Designing a nanobody against a Curtobacterium SseB N-terminal domain protein

The target was an SseB protein N-terminal domain-containing protein from an unclassified Curtobacterium, and the sequence used may cover just one domain of it.

Target sequence: MTDQNALETLRDRPVHTDADVLALVRALLLPVVRRQCWLLFLGEDAVPVQVLVPIDDLPAAPEPDGVAQFAQAMGEIVPDVGATQVIVAWERPGSSAPRDRDRAWAEAVTVAFARAAVPLRAQVLVSDDGVALLPALGAVAA

Starting nanobody (VHH): EVQLVESGGGLVQAGGSLRLSCVASGITRPISFMAWYRQPPGNERDWVATIISEGTYYADSVKGRFTVSRDNAKNTLYLQMNSLEPEDTATYYCWDFPYNIWGQGTLVTVSS

The two are predicted to dock like this:
Amino acid sequence: MTDQNALETLRDRPVHTDADVLALVRALLLPVVRRQCWLLFLGEDAVPVQVLVPIDDLPAAPEPDGVAQFAQAMGEIVPDVGATQVIVAWERPGSSAPRDRDRAWAEAVTVAFARAAVPLRAQVLVSDDGVALLPALGAVAA
Amino acid sequence: EVQLVESGGGLVQAGGSLRLSCVASGITRPISFMAWYRQPPGNERDWVATIISEGTYYADSVKGRFTVSRDNAKNTLYLQMNSLEPEDTATYYCWDFPYNIWGQGTLVTVSS
């Protein structure tokens, strides 16, 4: 497993732009292995925090109360890991074309994190075609 | 069927210790995101501690007194509570994010 080594290599590179987000996620998470959710954290000056969290076994459809509870937990954990921003990456086999499951999860996280004041930097789809931003703007929540 | 069952609660004097258990059935993956919460009488539920694959994290009010750990062979999450204070009186719940399930809770009462 080389993802921890990749995170150490990237530890001094600030992540200011969407291109920086995609470069970070590409370096850490490709190639695709299986469906997983990943949490990545940015600290002061948008420098990656050395914590990479996989979450398996998420259901196909987000449950609003479960995603709300997750967002509340993230609001408590983000400062404790020394982070000021979080990136959520959705790994799954297949093409980069977003599907209903991808959209539903990205929308649910966007809404729940906004309500809990979790500083969501971006959501990224990680697929066999590479990495791509998912809609994470408040426009989805609005 | 995935279920979480807490145990180990009871009455203890201030300064005492308790160890809570959360037995998870039907979960076979490594722990990726599980947490302990507590609900003091008449109050809202508060975060206590989280265990994730890369570490453990604690609310400020319990740091240094509580330790979360796991035993994968028994599929069990533990909360070791030391130096208990009356303010720790609450029903304690474990929660698993991926399945979004809670246990039924176990009551801890800390007397002065």

The site on the target spanned a strand (V53 to I55), the loop after it (D56 to P59) and a helical stretch from D65 to V81. Nonpolar residues such as I55, L58, F70, A73, M74 and I77 were bordered by Q69 and the acidic D56, D57, E76 and D80. All structures and outcomes here were computed predictions, and none was checked by experiment. Each mutant was made from, and compared with, the best design so far, which I call the template.

W95Y, in the binder's CDR3, likely disfavored complex formation, and by a wide margin. The tryptophan had rested against target Q69 and F70, whereas with tyrosine the nanobody could not be placed reliably on the target. Both residues are aromatic, so the broader, less polar indole may have covered this part of the helix in a way a phenol ring could not.

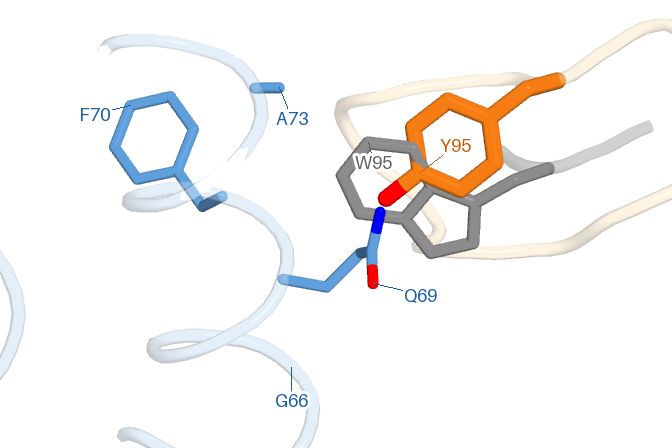
Binder change W95Y near target Q69 and F70, with the old side chain in gray, the new one in orange and target residues in blue. Each close-up shows one of several predicted models, with close polar atoms joined by dashes; the description keeps to bonds found in a majority of the models.

The predicted effect of G55N and Y57F, made together in CDR2, was favorable for binding. Glycine had made no consistent contact, while asparagine lay against target V53. The ring at binder position 57 went from touching target D80 and V81 to touching I77 and V81, a wholly nonpolar pair that suits a ring without a hydroxyl. Binder S53 also picked up target P54, and binder F97 picked up target G66. Either change could have been responsible, and both went into the template.

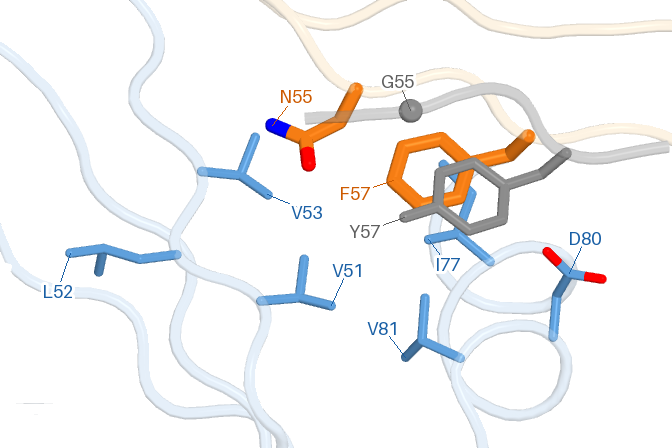
Binder changes G55N and Y57F, with target V53, I77, D80 and V81.

With S32N applied in CDR1, predicted binding was roughly maintained. Serine had only grazed target D56, and asparagine brushed P54, I55 and D56 without settling against any of them. Binder N55 meanwhile lost its contact with target V53. The longer polar side chain apparently found nothing useful to hold, and the template kept serine.

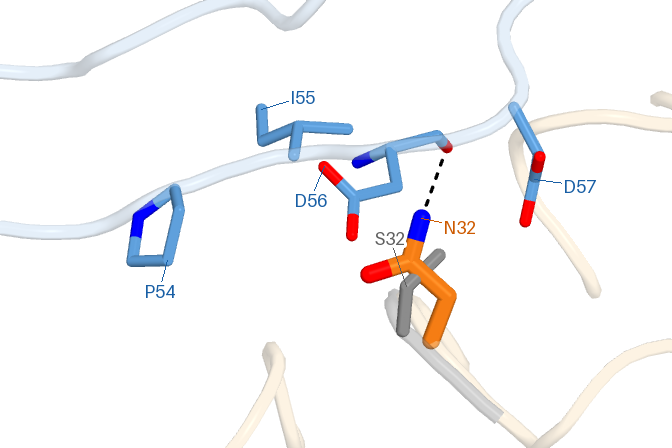
Binder change S32N beside target P54, I55, D56 and D57.

F33I, also in CDR1, was predicted to disfavor complex formation strongly. Phenylalanine had spanned target I55 on the strand and F70 and A73 on the helix, and the mutant gave no trustworthy binding arrangement. Isoleucine is hydrophobic too, but shorter and branched near the backbone, which suggests that this spot needed the reach and flat face of the ring.

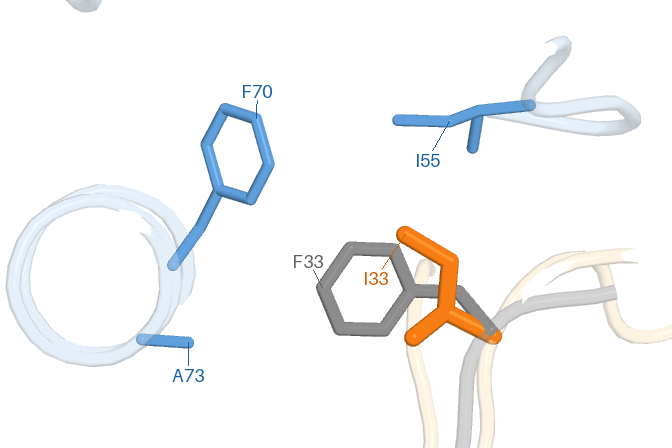
Binder change F33I, overlaid on the template's pose, with target I55, F70 and A73.

The computed effect of P98Q, in CDR3, on binding was favorable. Proline had skimmed the target loop from D56 to P59, whereas glutamine formed a hydrogen bond to the backbone of D56. Proline has no hydrogen bond donor, so a flexible amide plausibly made better use of the exposed loop. Elsewhere, binder F33 gained target M74 and binder F97 let go of target G66. The change was carried forward.

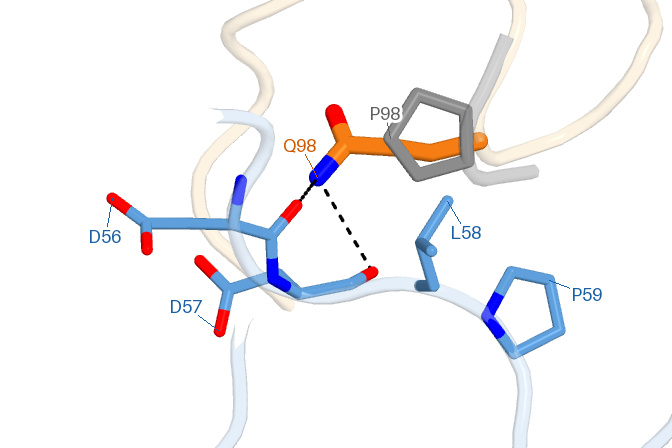
Binder change P98Q alongside target D56, D57, L58 and P59.

With P30S applied in CDR1, binding was expected to be reduced. Neither residue made a stable contact with the target, but binder F33 lost target A73, and framework residue Y37 lost a hydrogen bond to target E76. Proline restricts the backbone, so it may have helped by holding CDR1 in shape. The template kept P30.

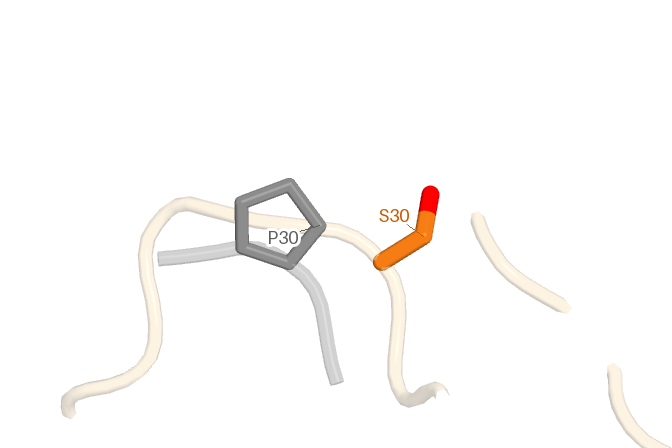
Binder change P30S, with the template overlaid on the mutant's pose and no target residue near enough to draw.

N55L in CDR2, combined with Q98K in CDR3, likely disfavored complex formation. Leucine touched target V53 just as asparagine had. Lysine exchanged the hydrogen bond to the target D56 backbone for packing and a salt bridge with D57. Binder S32 gained a hydrogen bond to target D56 and binder F97 reached target P59, but binder F33 lost target A73 and M74, and binder Y37 lost its bond to target E76. Gains on the loop may have come at the expense of the helix, though the blame could not be assigned to one change. Neither was kept.

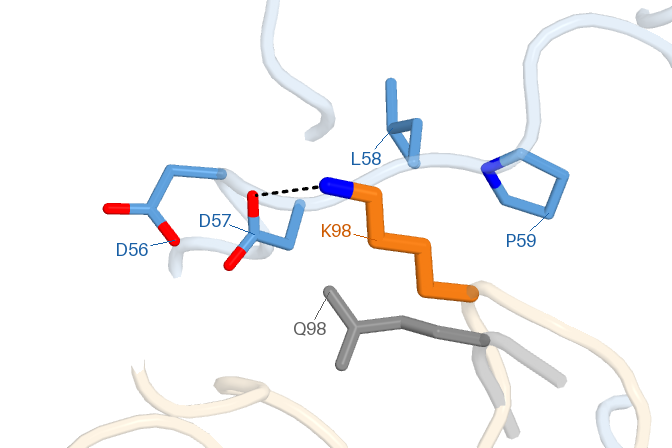
Binder change Q98K with the target loop from D56 to P59.

The predicted effect of F33R on binding was severely detrimental. In this template the CDR1 phenylalanine sat among target I55, F70, A73 and M74, and with arginine no dependable complex emerged. Although the target has acidic residues nearby, these immediate neighbors are all nonpolar, and burying a charge among them would probably be costly. As with isoleucine, the aromatic ring was also gone.

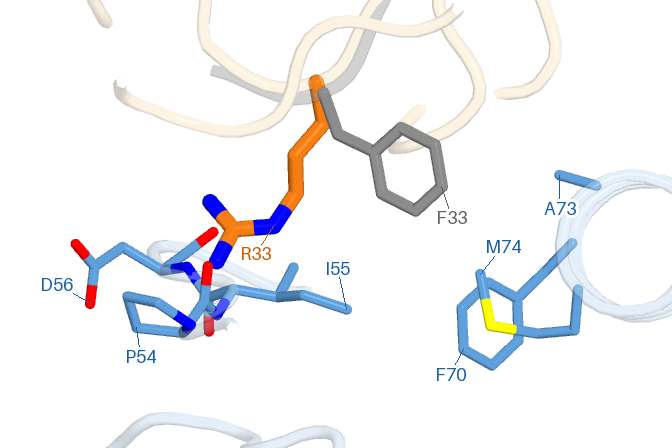
Binder change F33R, overlaid on the template's pose, with target I55, F70, A73 and M74.

With R29Y applied in CDR1, modelled binding was greatly reduced. Arginine made only glancing contact with target D57 in this template, and tyrosine actually packed against it, so the contacts alone did not explain the drop. Arginine had formed a salt bridge with D57 in the starting design, however, and losing a positive charge beside an acidic loop is one possible cause.

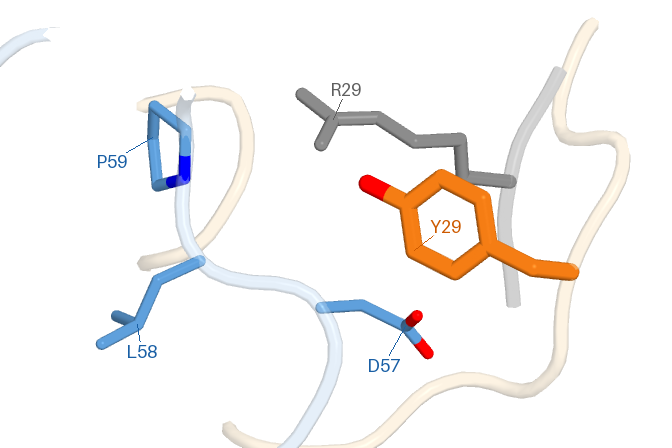
Binder change R29Y near target D57, L58 and P59.

T50N, in CDR2, likely disfavored complex formation to a large degree. Both side chains lay against target I77, but the mutant lost the hydrogen bond from binder Y37 to target E76. Threonine offers a methyl group to a nonpolar neighbor, while asparagine brings an amide that needs polar partners. That mismatch may have unsettled the fit along the helix.

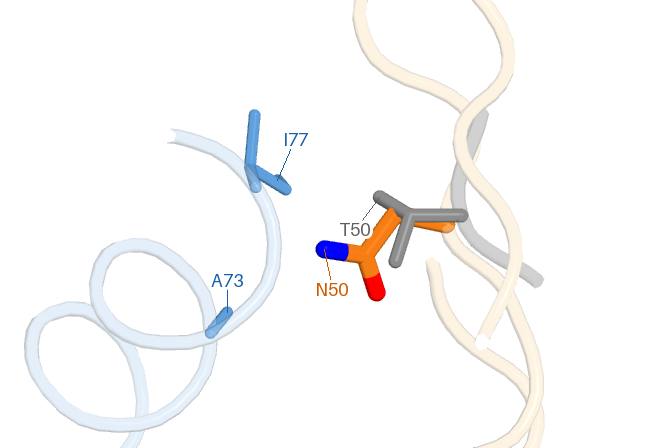
Binder change T50N next to target A73 and I77.

The effect of F97Y, in CDR3, on predicted binding was strongly detrimental. Phenylalanine had nestled among target I55, L58, F70 and W105, and tyrosine kept the first three but lost W105. The hydrogen bond to the target D56 backbone also passed from binder Q98 to binder S32. The only chemical difference was a hydroxyl, so this hydrophobic pocket seemed to lack either the room or a partner for it.

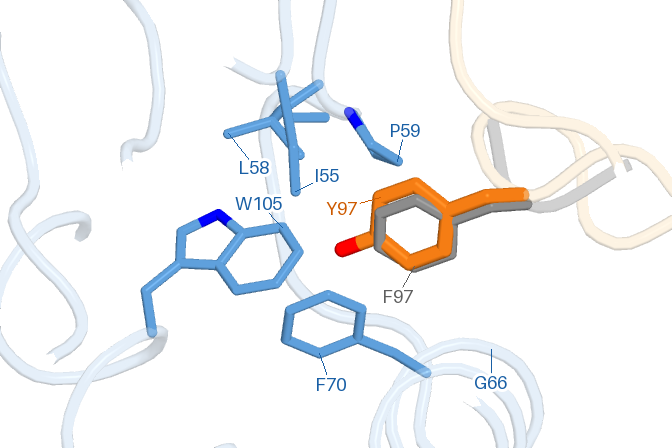
Binder change F97Y among target I55, L58, F70 and W105.

With F97L applied, binding was predicted to fall sharply. In place of the ring's contacts with target I55, L58, F70 and W105, there was no convincing placement of the nanobody at all. Leucine preserved the nonpolar character but gave up size and flatness. Taken with the tyrosine mutant, this pointed to a pocket closely matched to phenylalanine, which stayed in the template.

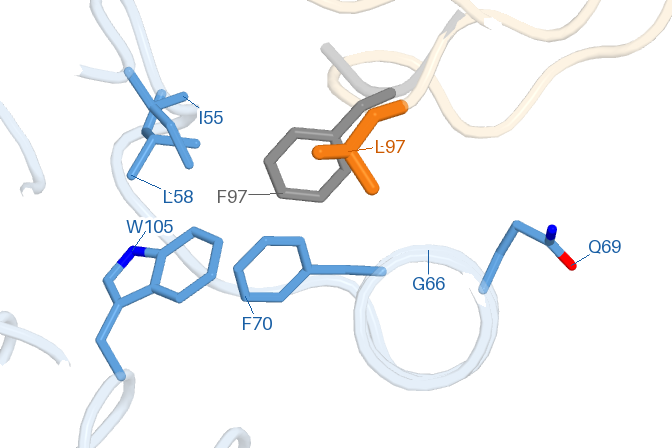
Binder change F97L, overlaid on the template's pose, with target I55, L58, F70 and W105.

I52L, in CDR2, likely disfavored complex formation. Isoleucine had contacted target V53, and leucine reached both V53 and I55. At the same time, binder F33 lost target A73 and M74, and binder N55 lost target V53. Moving the branch point of the side chain may have displaced its neighbors, costing more than the added contact was worth. The change was dropped.

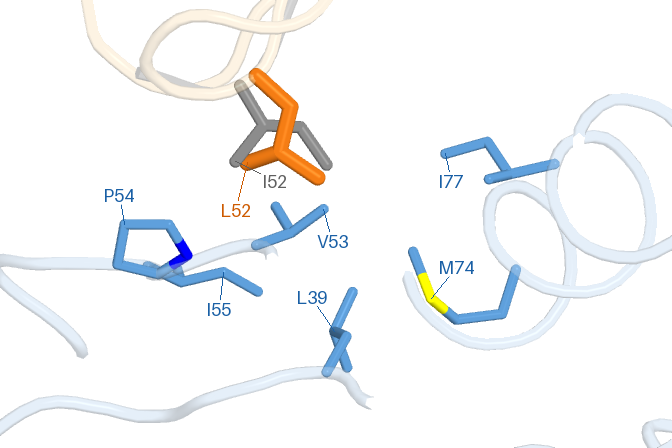
Binder change I52L with target V53, I55, M74 and I77.

The modelled effect of I31L, in CDR1, on binding was favorable. Neither isoleucine nor leucine touched the target consistently, and binder Q98 lost its hydrogen bond to the target D56 backbone, so the contacts offered no explanation. Leucine might have packed better within the nanobody and adjusted the loop, but that is a guess. This mutant became the template.

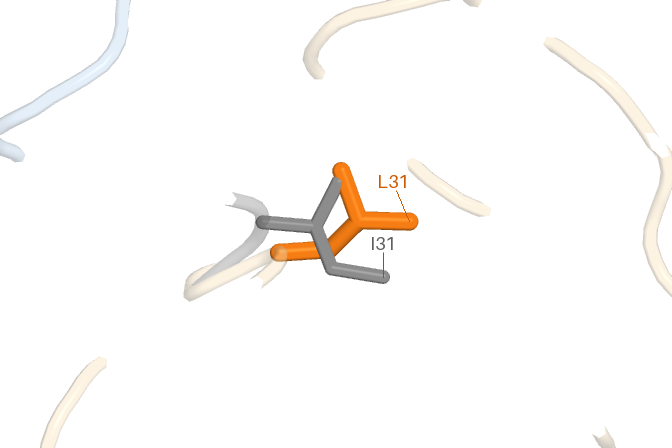
Binder change I31L, with no target residue close enough to show.

With P30S and S32N applied together in CDR1, predicted binding was reduced. Proline had lightly touched target D57, and the serine replacing it made both backbone and side-chain hydrogen bonds there. At binder position 32, faint contact with target D56 and D57 became packing against D56, and binder Q98 regained its bond to that residue's backbone. Against this, binder R29 lost its salt bridge to target D57, binder F33 lost target A73, and binder Y37 lost its bond to target E76. On earlier templates P30S alone had hurt and S32N alone had been neutral, making loss of the proline the likelier cause. Neither change was kept.

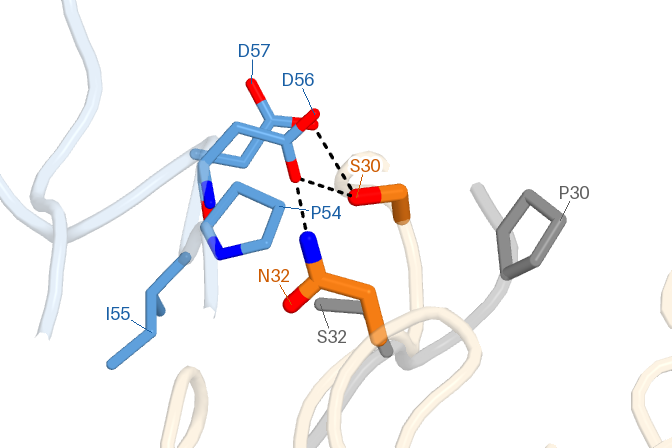
Binder changes P30S and S32N beside target P54, I55, D56 and D57.

The best design overall carried I31L, G55N, Y57F and P98Q. It was predicted to bind far better than the starting nanobody, and its interface was modelled with confidence.

Final sequence: EVQLVESGGGLVQAGGSLRLSCVASGITRPLSFMAWYRQPPGNERDWVATIISENTFYADSVKGRFTVSRDNAKNTLYLQMNSLEPEDTATYYCWDFQYNIWGQGTLVTVSS

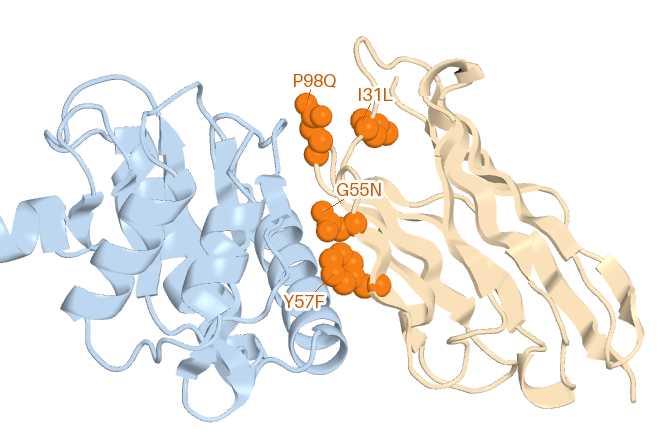
The whole final complex, with the target in pale blue, the binder in pale orange and the side chains that differ from the start as orange spheres.

For this target, the predictions favored an aromatic core on the binder: F33 against target I55, F70, A73 and M74, F97 against target L58, F70 and W105, and W95 against target Q69. Every replacement tried at those positions, whether aliphatic, hydroxyl-bearing or charged, fared far worse. Around that core, they favored the beta-branched binder residues T50 on target I77 and I52 on target V53. Binder N55 and F57, which were favored as a pair, extended the coverage over target V53, I77 and V81.

At the polar rim, the preferred design placed binder R29 in a salt bridge with target D57 and a neutral glutamine at binder position 98 beside the same loop. Its framework supplied Y37, hydrogen bonded to target Q69 and E76, and K63, paired with target D80, though neither was varied. In CDR1, proline at 30 and leucine at 31 were preferred despite little or no direct contact. The predictions argued against putting polar groups into the hydrophobic patch, and against adding contacts on the target's acidic loop when binder F33 and Y37 lost part of their hold on the helix in exchange.